A binder at this site has to hold on to exposed strands where acidic side chains lie among threonines and nonpolar residues. Covering those acids strips them of water, a cost that polar partners can repay. The target is a general stress protein FMN-binding split barrel domain-containing protein from Rhodococcus, and the binder is a nanobody. Every structure and outcome here comes from a prediction model, and nothing has been measured in an assay.

Target: MAAENVEKLHALLRTLDTVMVTTVDDQNRLISRPMALRMGDFGGTLFFLAPTNSRIISHIAARSAVNISFTSANSSVSLTGTADFTTNYNSVAEHWHSMLAPWLPRGTTGAALIEVTIDEARFWSVPHGSTGATGA

Starting nanobody: QVQLVESGGGLVQAEGSLRLSCLVSGDIFSRALLGWYRQAPGKQREFVARISRLGIIRYADSVRGRFTISKDNSKKTLYLQMGSLQPEDTAVYYCRLGYLNSYWGQGTQVTVSS

Predicted starting complex, target first:
């Protein structure tokens, strides 16, 4: 069961360029934004890059609880996670990719690496061949 | 299956030290978020310390400077070195592992006498 869910989650994530990341702000509100997903060897951890002075970093610094959500053709997924971040140069550089340049025009300079450990994954899918019990 | 076994608890005098260990069965240890929590009688379980896969460490304010978390991937063991112990550190200490789920040990009792 656990190994099957890991493979399912990994397969779904590989189809995505971005996912929605939700953090808690200083007014205890849930704030969401799309983030470019950095996939390497998936092992229950997701990585994102952001400017060190961005709102997401300030939110995570104060409250580590996050949610990551996405949909694909047949599945919707909610990931409950614990976020940490680092400005360690080697860690940031290891996760850099040139496709991130529009979001990080100074490259790794002034960037932070966000590490999200998945604490729980929830999946929803429409059964194949369903007759359209969809209106609700 | 993932199992976590804590050890190293016991009775210690105030200002004393203890080292807790958590042995983890299974091969997800090196990829997991590892942490220590504690629960005193009549209180909610509270965060103590964690160390992420990348080695990012966080401490609760109440223990920073006194406790040190570390891990040994080859031994699949998480440690908590507790120094300058005070009676308010008395609690059951739990090891936690996060990897697509949360896994908990059964806890080890730490008692700090005055």
């Amino acid at each position: 069961m656990a190994a099957e869910n890991v493979e399912k989650l990994h397969a779904l994530l590989r189809t995505l360029d971005t996912v929605m990341v939700t953090t808690v702000d200083d007014q205890n509100r849930l704030i969401s934004r799309p983030m470019a997903l950095r996939m390497g060897d998936f092992g229950g951890t997701l990585f994102f890059l952001a400017p060190t002075n961005s709102r997401i970093i300030s939110h995570i610094a104060a409250r580590s609880a996050v949610n990551i959500s996405f949909t694909s053709a047949n599945s919707s997924v909610s990931l409950t996670g614990t976020a940490d971040f680092t400005t360690n140069y080697n860690s940031v550089a290891e996760h850099w990719h040139s496709m991130l340049a529009p979001w990080l025009p100074r490259g790794t300079t002034g960037a932070a690496l966000i590490e999200v450990t998945i604490d729980e994954a929830r999946f929803w899918s429409v059964p194949h061949g369903s007759t359209g019990a969809t209106g609700a | 299956q993932v199992q976590l076994v804590e050890s190293g608890g016991g009775l210690v005098q105030a200002e004393g030290s203890l080292r807790l260990s958590c042995l983890v069965s299974g091969d997800i240890f090196s990829r997991a978020l590892l942490g220590w929590y504690r629960q005193a009688p009549g209180k909610q379980r509270e965060f103590v310390a964690r160390i992420s896969r990348l080695g990012i460490i966080r401490y609760a304010d109440s223990v920073r400077g006194r406790f040190t978390i570390s891990k040994d991937n080859s031994k699949k063991t998480l440690y908590l070195q507790m120094g300058s112990l005070q009676p308010e550190d008395t609690a059951v200490y739990y090891c936690r592992l996060g990897y697509l789920n949360s896994y908990w040990g059964q806890g080890t009792q730490v008692t700090v006498s005055s």

Numbering is sequential along each chain, with no antibody scheme, and all changes are in the binder. At the start, binder R50 and R96 form salt bridges with target D84 and D119, while S52 and L54 hydrogen-bond to target E115. In CDR3, L100 and N101 pair backbone to backbone with target I118 and D119. This design is the first baseline.

Trial 1 makes S52N, I56V and S102E, for a large predicted loss. In the baseline, S52 bonds to target E115, I56 rests on target D84, F85 and T86, and S102 grazes target D119. The variant has no reliable placement, so its contacts are unknown. Valine may cover less of the strand, and glutamate may repel D119.

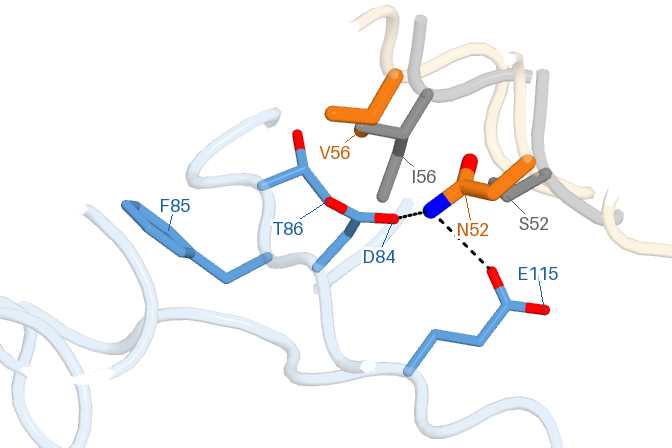
I56V and S52N near target D84, F85, T86 and E115, with old side chains gray, new ones orange and target residues blue. Dashes in these pictures mark polar contacts in a single prediction; the text counts only contacts that most of the models share.

In trial 2, R50K with R96I ranks far worse, and the model cannot settle on a complex. Lysine keeps the charge facing target D84 but alters its hydrogen-bonding geometry. Isoleucine cannot form the salt bridge to target D119, a plausible but unisolated cause.

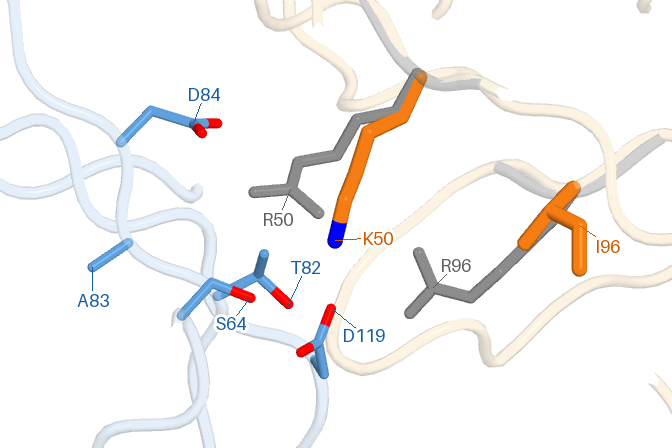
R50K and R96I, laid onto the baseline pose, near target T82, D84 and D119.

Trial 3 combines R31E, R53D and R58K and is predicted to be severely damaging, with no dependable pose. These arginines only brush the target, so lost contacts explain little. Two charge reversals facing an acidic surface may be responsible.

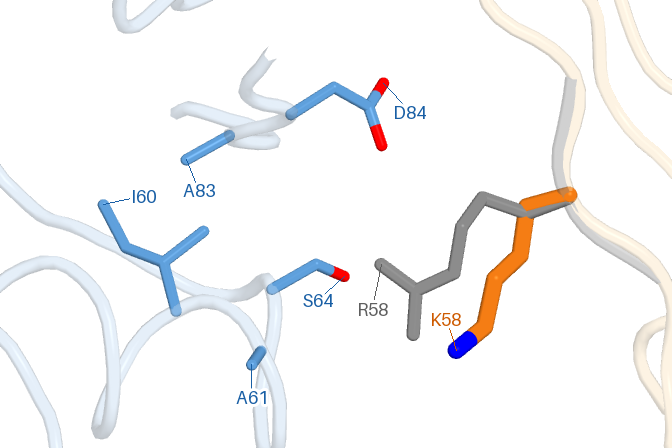
R58K, overlaid on the baseline pose, near target I60, A61, S64 and D84.

R50Y, I56M and Y99S, in trial 4, are computed to be highly unfavorable. The variant finds no secure position. It gives up the charge opposite target D84, a branched side chain against target F85 and T86, and a ring against target G43. Their effects cannot be separated.

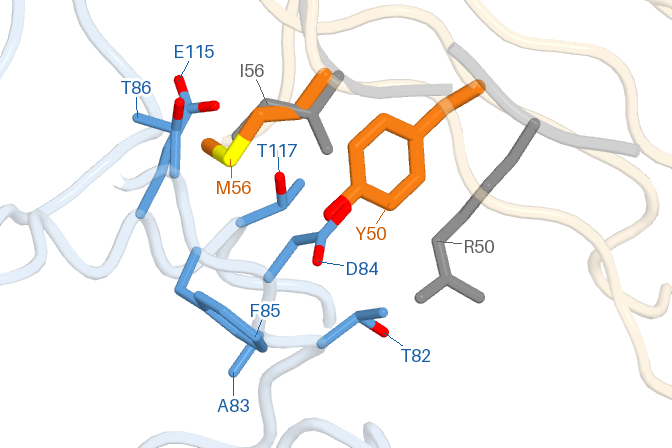
I56M and R50Y near target T82, D84, F85 and T86.

Trial 5 pairs R50S with G98F and ranks much worse, leaving the binding mode uncertain. Serine is probably too short to reach target D84, and phenylalanine may crowd target T117 and D119, which glycine only skims.

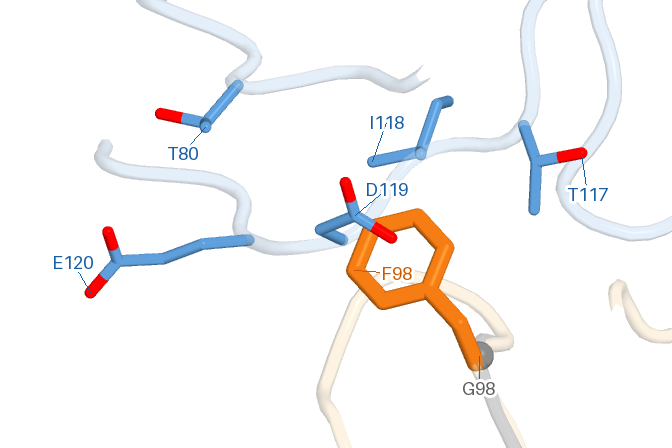
G98F, placed on the baseline pose, near target T117, I118 and D119.

Trial 6 brings I28T, G98A and S102Q, a predicted gain. Position 28 has no lasting target contact before or after, and Q102 grazes target D119 as serine did. A98 adds a light touch on target I118, and binder Y99 gains a hydrogen bond to the backbone of target G43. Alanine may steady CDR3, though no variant tests it alone. All three changes enter the baseline.

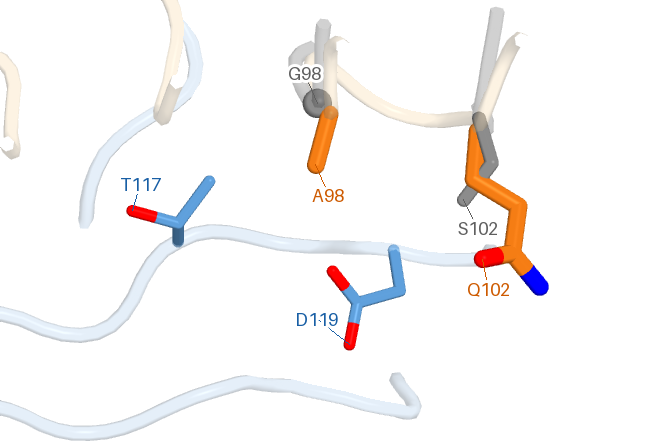
G98A and S102Q beside target T117 and D119.

In trial 7, L54M, I56R and Y99S are predicted to be strongly deleterious, and no convincing complex emerges. Baseline L54 lies against target F47 and E115, and I56 against the neighboring strand. Longer, flexible replacements may fit less snugly, while serine gives up the tyrosine ring over target G43 and G44.

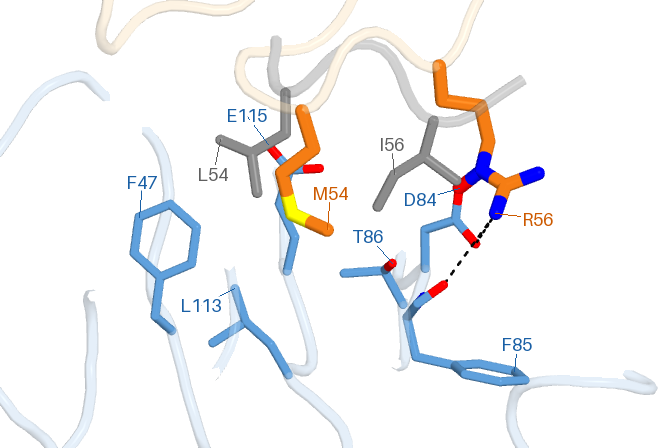
L54M and I56R near target F47, F85, T86 and E115.

Trial 8 introduces S52D, R53S and N101Q, a steep predicted loss with no trustworthy pose. Positions 53 and 101 make only glancing contacts in the baseline. The likeliest culprit is aspartate, which puts a negative charge where serine bonded to target E115.

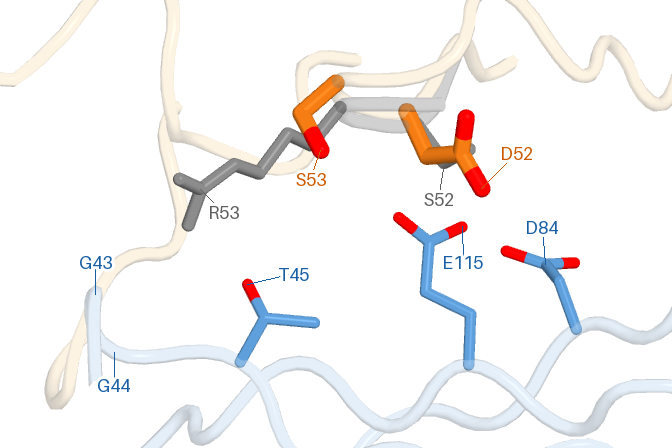
S52D and R53S, superimposed on the baseline pose, near target T45, D84 and E115.

S52Y and R96P, in trial 9, rank far below the baseline, and the placement is unresolved. Tyrosine may be too bulky for serine's spot beside target E115. Proline removes the charge paired with target D119 and could distort the base of CDR3.

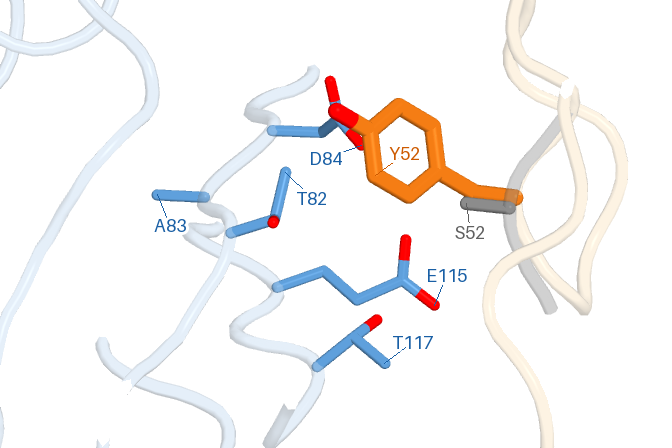
S52Y, set onto the baseline pose, near target T82, D84, E115 and T117.

Trial 10 makes L54I and R58E, computed to be very unfavorable and without a reliable pose. Isoleucine shifts the branching of the side chain that meets target F47. Glutamate cannot donate the hydrogen bond that R58 now makes to the backbone of target A61, and it may repel target D84.

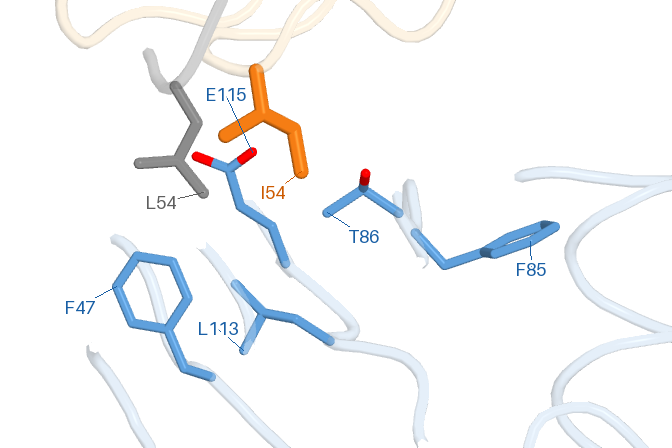
L54I near target F47, L113 and E115.

In trial 11, S52T, R53S and Q102S rank worse. T52 keeps the bond to target E115 and adds packing on it and target D84. S53 also bonds to E115, which arginine only brushed, and position 102 still grazes target D119. However, binder L54 loses its backbone bond to E115, so the new contacts may come at the cost of the loop's fit.

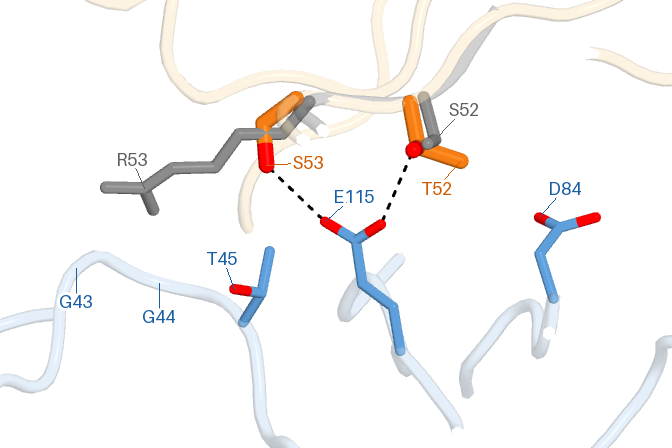
S52T and R53S near target T45, D84 and E115.

Trial 12 combines S52T, Y99L and L100Y and is predicted to be neutral. T52 again bonds to target E115. L99 keeps contact with target G44 but loses the bond to G43. Y100 preserves the backbone pairing with target I118, reaches M1 and bonds to the backbone of G44. These differences may offset one another, and the baseline stays.

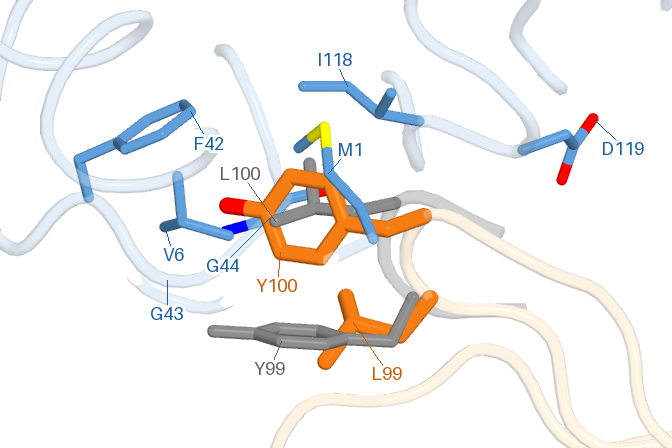
L100Y and Y99L near target M1, V6, G43, G44 and I118.

L33I with L100D, in trial 13, gives a large predicted loss and no settled pose. Isoleucine reshapes the contact with target T82 and T117. Aspartate seems the greater liability, bringing charge to the nonpolar patch at target V6 and I118 that accommodates leucine or tyrosine.

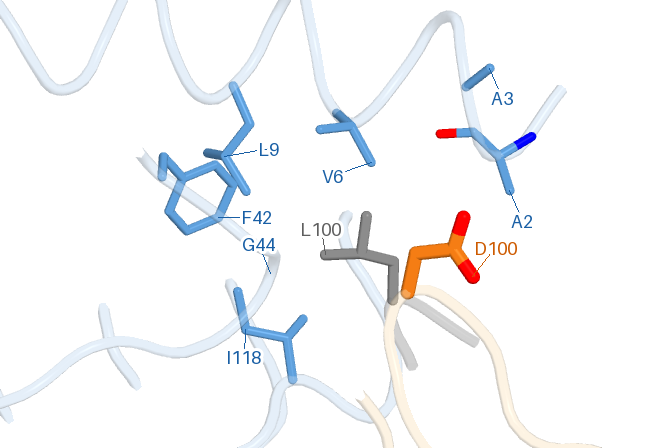
L100D, laid over the baseline pose, near target V6, F42, G44 and I118.

Trial 14 makes Y99N and N101Y and is predicted to be beneficial. N99 only skims target G43 and G44, where tyrosine packed, and Y101 grazes target I118 and D119 as asparagine did. Binder R31 now rests on G43, but the contacts do not clearly explain the gain. Both changes join the baseline.

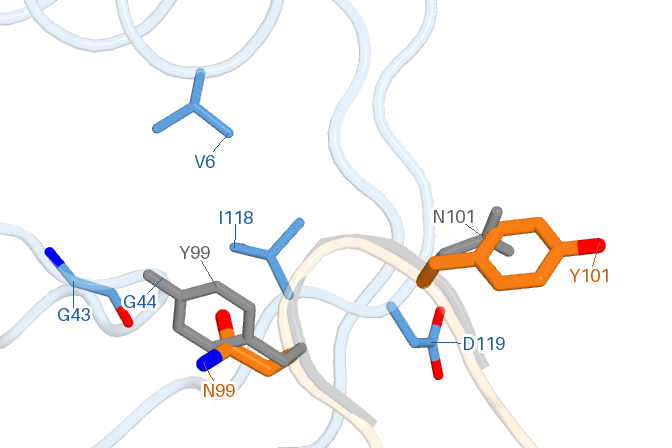
Y99N and N101Y near target G43, G44, I118 and D119.

In trial 15, R31I, R50H and Y101R rank better. I31 retains the contact with target G43, and R101 touches the target only lightly. H50 trades the salt bridge with target D84 and packing on T82 for a hydrogen bond and packing on D84. Binder R58 gains bonds to the backbone of target I60 and A83 and settles against S64, while binder R53 loses a salt bridge to target D41. The compact histidine may make room for R58, though its effect is not isolated. All three changes are kept.

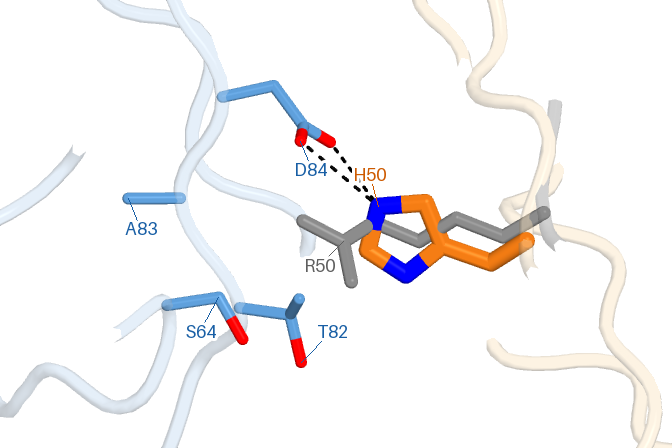
R50H near target S64, T82, A83 and D84.

This design is the best overall. It ranks far better than the start, has a confidently predicted interface, and carries I28T, R31I, R50H, G98A, Y99N, N101R and S102Q.

Final nanobody: QVQLVESGGGLVQAEGSLRLSCLVSGDTFSIALLGWYRQAPGKQREFVAHISRLGIIRYADSVRGRFTISKDNSKKTLYLQMGSLQPEDTAVYYCRLANLRQYWGQGTQVTVSS

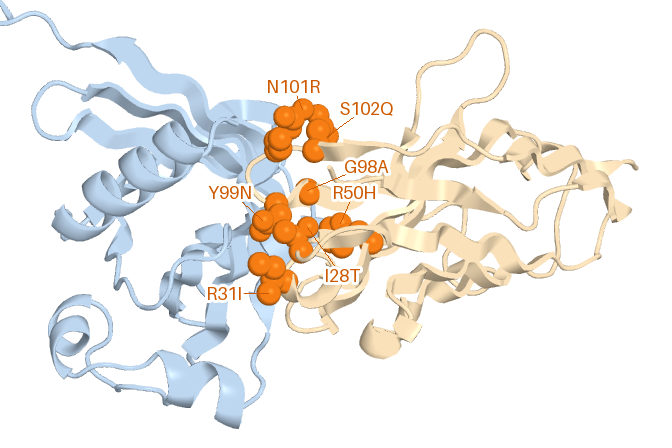
The final complex, with the target pale blue, the binder pale orange and side chains that differ from the start as orange spheres.

The predictions favor a partner for each central target acid. Binder R96 pairs with D119, and a small hydroxyl at 52 bonds to E115, as does the backbone of L54. Target D84 takes a hydrogen bond from H50 and a salt bridge from R58, which also reaches the backbone of target I60, A61 and A83.

Around these, the model favors branched nonpolar side chains: binder L33 on target T82 and T117, L54 on F47, and I56 on D84 through T86. Binder position 100 suits leucine or tyrosine against target V6 and I118, with its backbone paired to I118. Binder I31 and N99 meet target G43 through packing and a hydrogen bond, respectively.

The predictions argue against new acidic side chains facing the site, bulky rings at binder positions 52 or 98, and replacing R96. Since every trial combines changes, these are leads rather than proven single-residue effects.